Mutating a minibinder against a CheY-like receiver domain

The target is a response regulator receiver domain protein (CheY-like) from Methanomicrobiales.

Target sequence: MSGILVVDDKPAHRDQIAEILTNAGYLVTGKASSGAEAITMFHQMEPDLVTLDLIMPDMNGMDLLRIMKGTSPMVSFLICTSICHEMIADLAKRSGADALFHKPISDSSLLAAVSKILGAPHQEKEA

Starting binder sequence: MVEQMKREIVREFSKARTELQVEETLFNLMSKVPLSDDFSEEEKQELKNFISKIGKRSKARVAAQ

Modelled complex:
């Protein structure tokens, strides 16, 4: 299933990312507000792509990335976070991230990365 | 309170012996600052700048080992 799970503890940011993706035609299968909720939804929904904020009050977001990537190596991860430091980008990449973006996220940057991973947005329509 | 936190930052980085440990330390400190209620936004920015400075110094130190 070609679905996207959006993880961010801040509702405005989470909803913004989900809206950008759905307006472009991608399927957002879940929106998680915490690390614990993200783990549950990740296993239930089996997404192809996860957008993840590293700063969450309940869980170390870097550890969450490692857990999810270790469990499902074929899933792609885009980090969307307010921490934008080259050492953090390096650490995230070594932990399994496909890209890291500094907030606030531009629509075009997010969509470019998603399209590179998932291809063009569509519910296969080919008819 | 800022100066006490700066001393803690230096102490945490001094424990790091590898590049990975420096990076983990930097992440842990950088993620803690935005969640703190103890500092103003200006103080948070000052601490982030300080963490970055000491992190770069620490990375150079472990690379020379």

All the structures and binding changes described here come from computation, and none has been measured.

The first step mutates the binder's Glu23 to Lys, which is predicted to improve binding. Glu23, in the second helix, rests against the target's Met87 and Leu91 and forms a salt bridge with Arg94, but it also puts a negative charge near Asp90. Lysine gives up the salt bridge while keeping the nonpolar contacts, and the likely benefit is relief from the repulsion with Asp90. Further along the binder, Met30 picks up the target's Ile88 and Pro34 picks up Ile55. This variant becomes the working design.

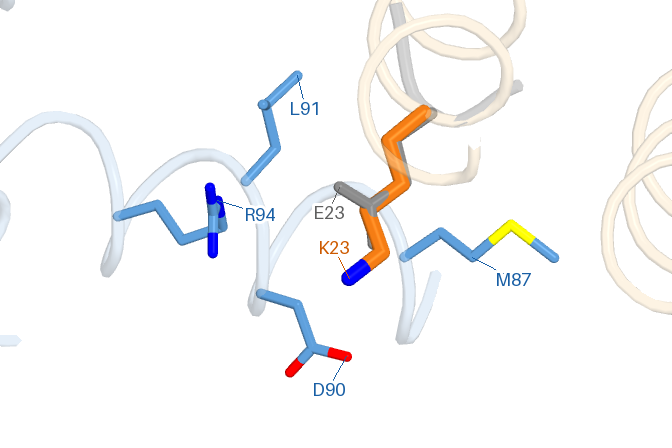
Glu23 to Lys near the target's Met87, Asp90, Leu91 and Arg94, with the old side chain in gray, the new one in orange and target residues in blue. The close-ups each come from a single predicted structure, whose polar contacts are dashed; a bond that most other predictions lack is treated as absent in the text.

With the binder's Leu26 changed to Gln, computed binding goes down sharply. Leucine lies against the target's His85 and Ile88, whereas the glutamine variant has no reliably modelled placement. An amide is probably a poor substitute here, since burying it costs hydrogen bonds to water that a largely nonpolar surface cannot repay. Leu26 stays.

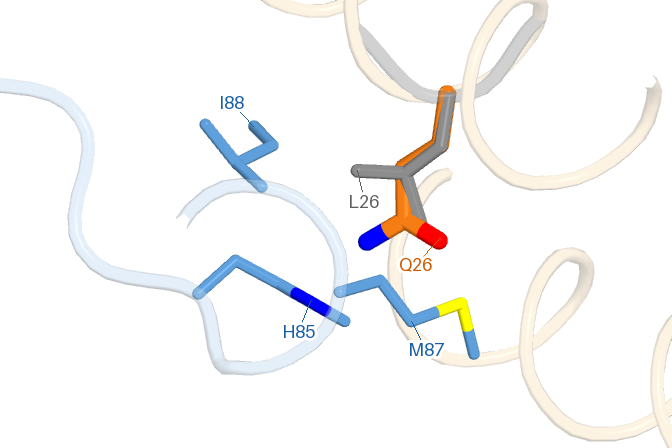
Leu26 to Gln, overlaid on the earlier pose, with the target's His85, Met87 and Ile88.

Next, binder Glu24 to Tyr underperforms in silico. The glutamate forms a salt bridge with the target's Arg66 and leans on Leu91. Tyrosine still reaches Leu91, adds Met62 and hydrogen bonds to Arg66, but it is neutral. The extra packing apparently does not make up for the lost charge pair, so the working design keeps its glutamate.

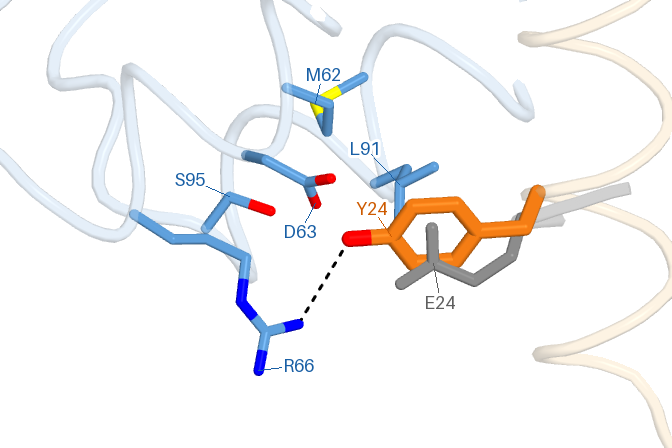
Glu24 to Tyr among the target's Met62, Asp63, Arg66, Leu91 and Ser95.

Replacing the binder's Val22 with Phe is predicted to diminish binding greatly, and the mutation is dropped. Valine only grazes the target's Met87, and with phenylalanine the complex cannot be modelled with confidence. The large ring may crowd the interface or disturb the binder's own helices, though such a faint original contact does little to explain the result.

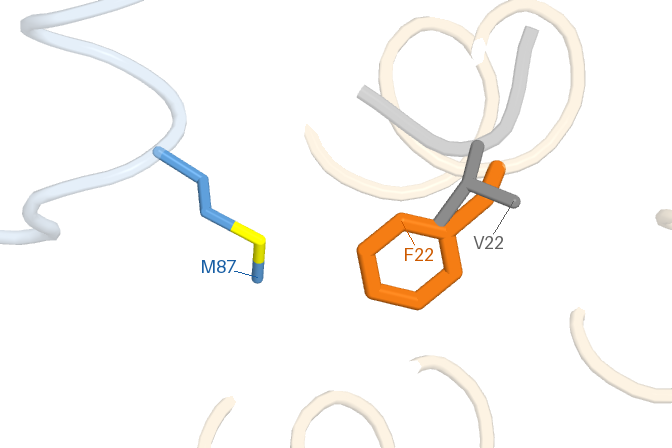
Val22 to Phe beside the target's Met87.

Phe27 to Ile, also in the binder's second helix, is predicted to impair binding severely. The phenyl ring sits among the target's Leu54, Asn60, Met62, Ile83 and Ile88, a mostly hydrophobic pocket. No dependable pose emerges for the isoleucine variant. Isoleucine is hydrophobic too, but it is shorter and branches near the backbone, so it presumably cannot fill the space of a flat ring. Phe27 is retained.

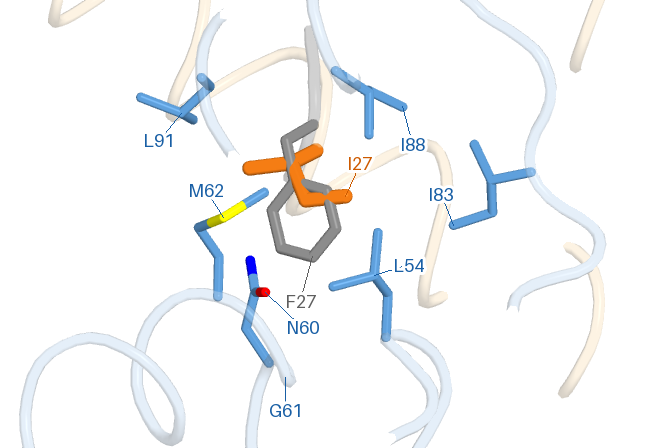
Phe27 to Ile amid the target's Leu54, Asn60, Gly61, Met62, Ile83, Ile88 and Leu91.

Back at binder position 24, Glu24 to Leu underperforms badly in silico and is set aside. Leucine could in principle pack against the target's Leu91, but it has no way to replace the salt bridge to Arg66, and the binder's placement becomes uncertain. Tyrosine at least offered that arginine a hydrogen bond, which may be why it fared less poorly.

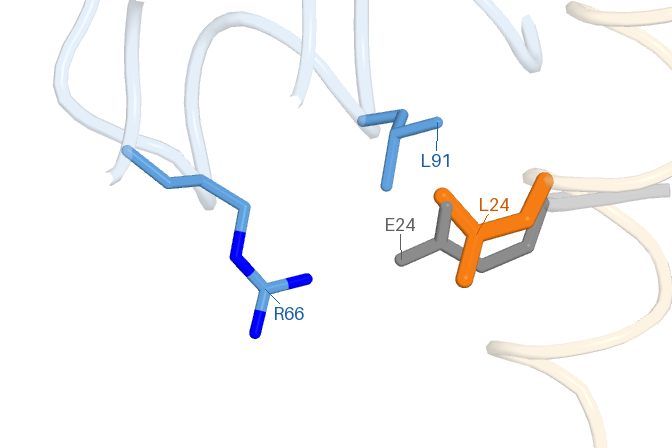
Glu24 to Leu with the target's Arg66 and Leu91.

Computed binding falls steeply when the binder's Phe27 becomes His, so the working design is unchanged. Histidine preserves a flat aromatic ring, yet this variant does not settle into a trustworthy pose. Its ring is smaller and carries polar nitrogens, probably a bad match for the target's Leu54, Met62 and isoleucines. Taken with the isoleucine result, this suggests the pocket needs size and nonpolar character together.

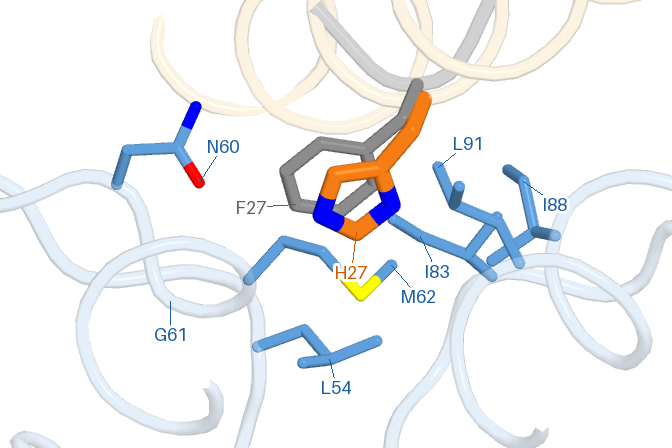
Phe27 to His, superimposed on the earlier pose, with the target's Leu54, Asn60, Gly61, Met62, Ile83, Ile88 and Leu91.

The following step takes binder Asn28 to Val and is predicted to impair binding. Asparagine hydrogen bonds to the target's Asn60, which a valine side chain cannot do. The binder adopts a different pose, with Val28 against His85, Met87 and Leu91. Those contacts belong to a rearranged complex and should not be read as additions to the old one. The hydrogen bond may help set the binder's orientation, and Asn28 is kept.

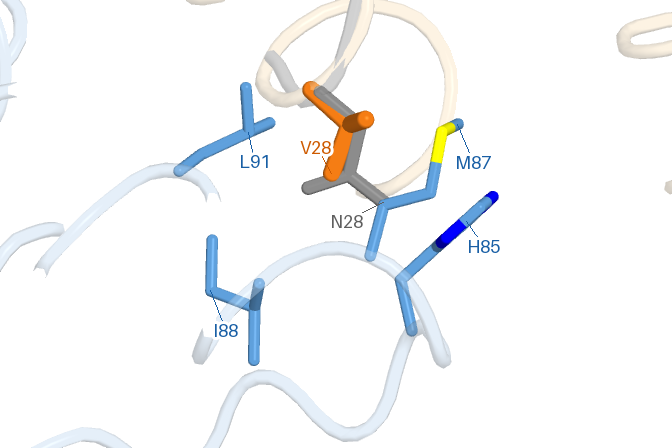
Asn28 to Val, with the old binder laid onto the new pose, near the target's His85, Met87, Ile88 and Leu91.

Lys23 to Ile in the binder sends computed binding far down. Lysine lays its long hydrocarbon stem over the target's Met87 and Leu91, while the isoleucine variant yields no credible docked arrangement. Those neighbors are nonpolar, but Asp90 and Arg94 lie close by, so the site plausibly calls for a flexible chain with a tip that tolerates water and charge. Lysine remains.

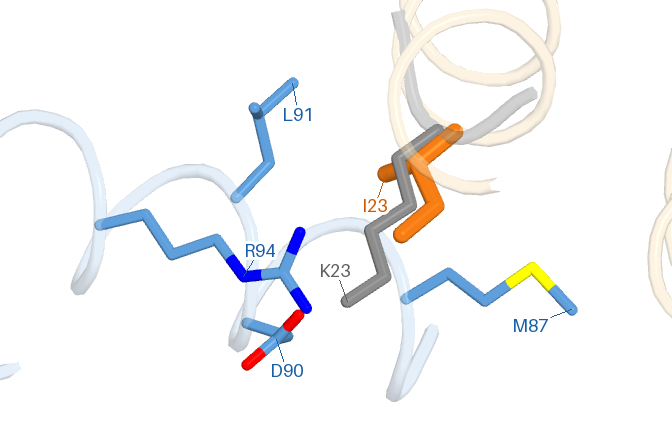
Lys23 to Ile near the target's Met87, Asp90, Leu91 and Arg94.

Mutating the binder's Phe27 to Asn is predicted to weaken binding drastically, and this too is discarded. The ring that spanned the target's pocket from Leu54 to Ile88 gives way to a small polar amide, and the modelled complex is again unreliable. Asparagine has neither the bulk nor the hydrophobicity of phenylalanine, in line with the reading from isoleucine and histidine.

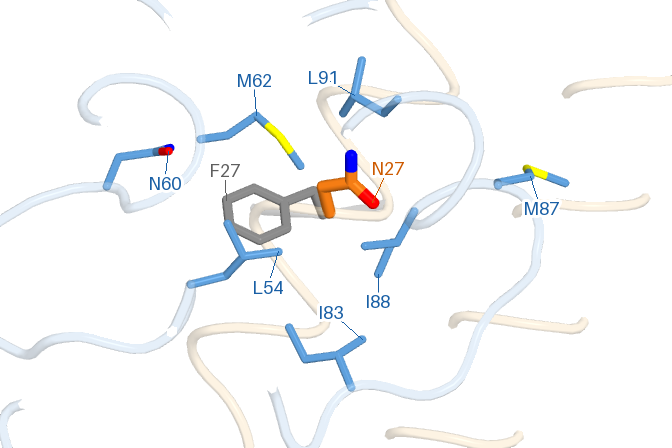
Phe27 to Asn, placed on the earlier pose, with the target's Leu54, Asn60, Met62, Ile83, Met87, Ile88 and Leu91.

At the end of the binder's second helix, Leu35 to Gln underperforms the working design in silico. Leucine packs against Ile55 in a target loop. Glutamine merely brushes Ile55, Met56 and Pro57, and the neighboring binder residue Pro34 loses its own contact with Ile55. A polar side chain seems to loosen this end of the helix from a hydrophobic stretch of the target, so Leu35 stays.

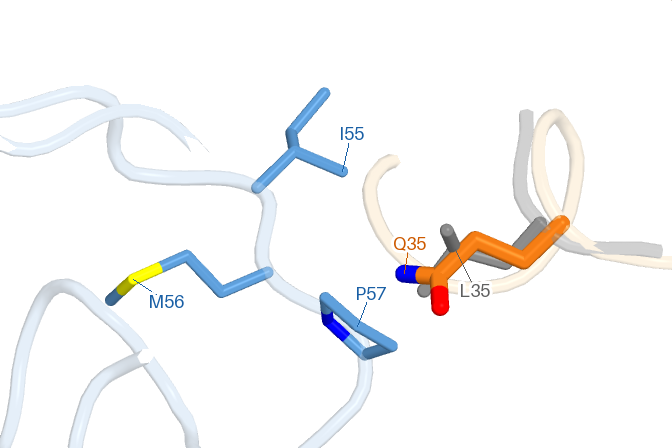
Leu35 to Gln alongside the target's Ile55, Met56 and Pro57.

In the binder's third helix, Ser52 to Tyr is predicted to diminish binding by a wide margin. Serine makes a hydrogen bond to the target's His85, and with tyrosine no convincing pose is found. Both have a hydroxyl, but tyrosine holds it much further from the backbone on a bulky ring. It probably overshoots the histidine and crowds the site. The serine is kept.

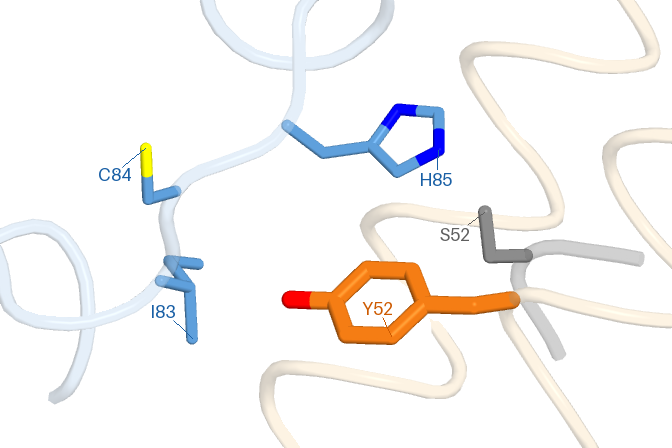
Ser52 to Tyr by the target's Ile83, Cys84 and His85.

Binder Glu24 to Val brings a large drop in computed binding and is not carried forward. As with leucine, nothing is left to pair with the target's Arg66, and the position of the binder is poorly defined. Valine's low helix propensity may add to the cost, but the shared feature of the tyrosine, leucine and valine variants is the missing negative charge.

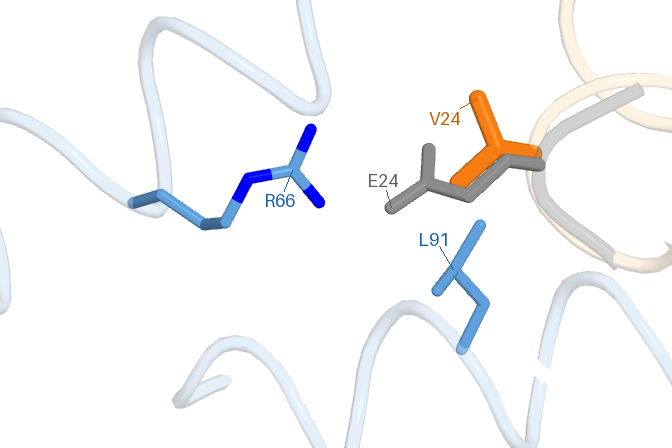
Glu24 to Val with the target's Arg66 and Leu91.

Changing the binder's Pro34 to Tyr is predicted to boost binding substantially. Proline contacts only the target's Ile55. Tyrosine keeps that contact and reaches Ser82, both packing against it and forming a hydrogen bond. The rest of the binder adjusts: Phe27 gains the target's Ile55 while losing Asn60 and Ile83, and Met30 gains His85. The gain plausibly comes from a ring that covers more surface and brings a hydroxyl to a polar partner, although removing proline may also relax the helix. The working design now carries Lys23 and Tyr34.

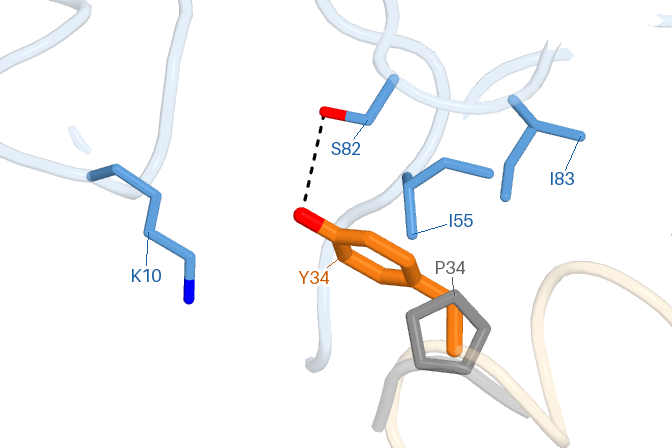
Pro34 to Tyr near the target's Lys10, Ile55, Ser82 and Ile83.

Lys23 to Arg in the binder underperforms heavily in silico, despite conserving the charge. In the current working design, lysine packs against the target's Met87 and Leu91 and forms a salt bridge with Asp90. Arginine still touches these residues, but the salt bridge disappears and its positive group lies near Arg94. With opposite charges side by side on the target, exactly where the tip lands seems to matter as much as its sign. Lys23 stays.

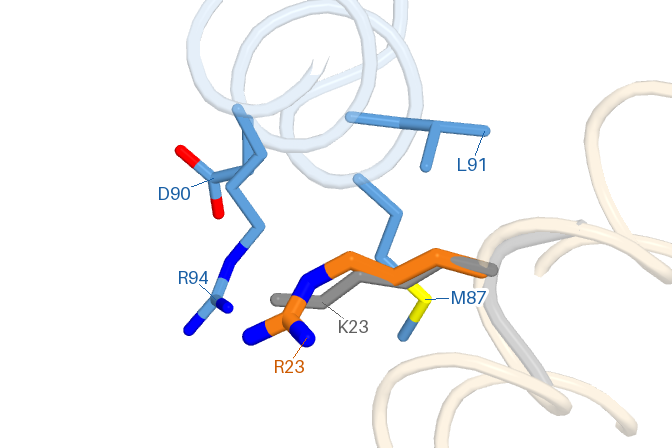
Lys23 to Arg among the target's Met87, Asp90, Leu91 and Arg94.

Computed binding goes up when Lys48, in the binder's third helix, is mutated to Tyr. The lysine has no consistent contact with the target, and the tyrosine only skims Ile83, while binder Met30 loses its contact with Ile88. These contacts do not account for the improvement, and an effect on the binder's own packing is only a guess. Tyr48 joins the working design.

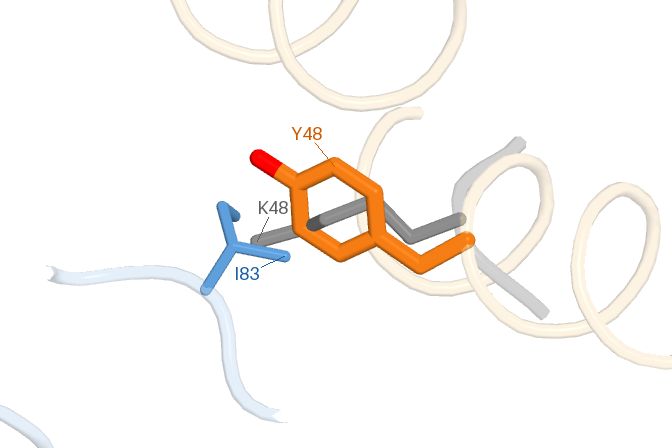
Lys48 to Tyr near the target's Ile83.

Binder Leu26 to Tyr is predicted to impair binding markedly and is not adopted. Tyrosine touches the same target residues as leucine, namely His85, Met87 and Ile88. However, binder Met30 no longer packs against His85, and Ser52 loses its hydrogen bond to it. The larger ring appears to disrupt the arrangement around that histidine. Together with the glutamine result, this points to a site suited to a nonpolar side chain of moderate size.

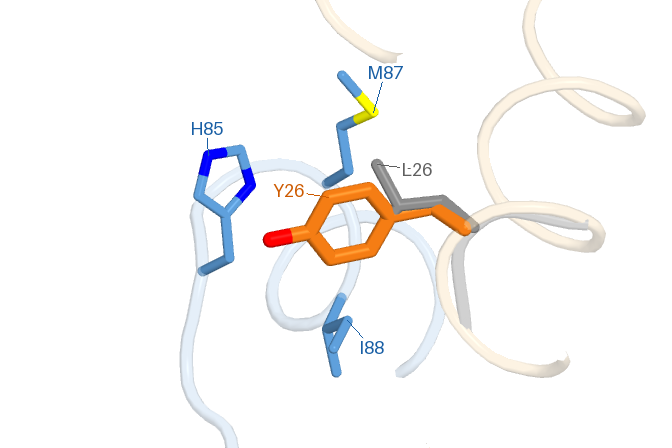
Leu26 to Tyr against the target's His85, Met87 and Ile88.

The best design overall combines Glu23 to Lys, Pro34 to Tyr and Lys48 to Tyr. It far outperforms the starting binder in silico, and its interface is predicted with confidence.

Final binder sequence: MVEQMKREIVREFSKARTELQVKETLFNLMSKVYLSDDFSEEEKQELYNFISKIGKRSKARVAAQ

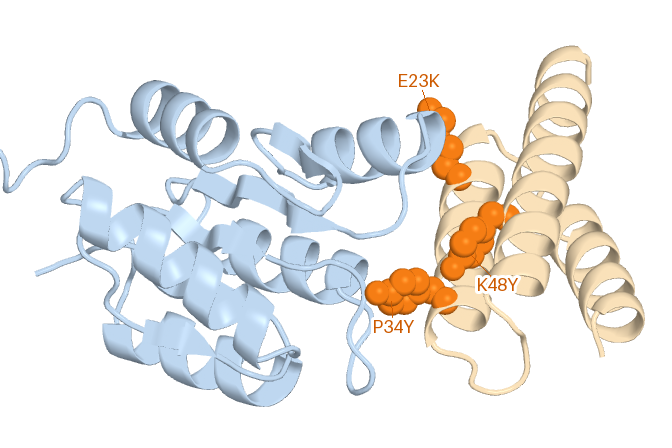
The whole final complex, with the target in pale blue, the binder in pale orange and side chains that differ from the start as orange spheres.

For this target, the predictions favor a binder whose second helix supplies a hydrophobic center. Phenylalanine at binder position 27 fills the pocket formed by the target's Leu54, Ile55, Met62 and Ile88, and leucine at 26 fits against His85, Met87 and Ile88. At the end of that helix, leucine at 35 covers Ile55 and Pro57, while tyrosine at 34 combines packing on Ile55 and Ile83 with a hydrogen bond to Ser82. The binder's Met30 and Lys59 also pack against the target, but neither was varied.

Around that center, the predictions favor closely matched polar partners: glutamate at binder position 24 for the target's Arg66, lysine at 23 for Asp90, asparagine at 28 for Asn60 and a small serine at 52 for His85. Tyrosine at 48 is favored for reasons that remain unclear. They argue against smaller or more polar residues at 27, glutamine at 26 or 35, bulky rings at 22, 26 or 52, and trading the polar partners for hydrophobic side chains. Even arginine in place of lysine at 23 is disfavored, probably because the target's Arg94 sits so near.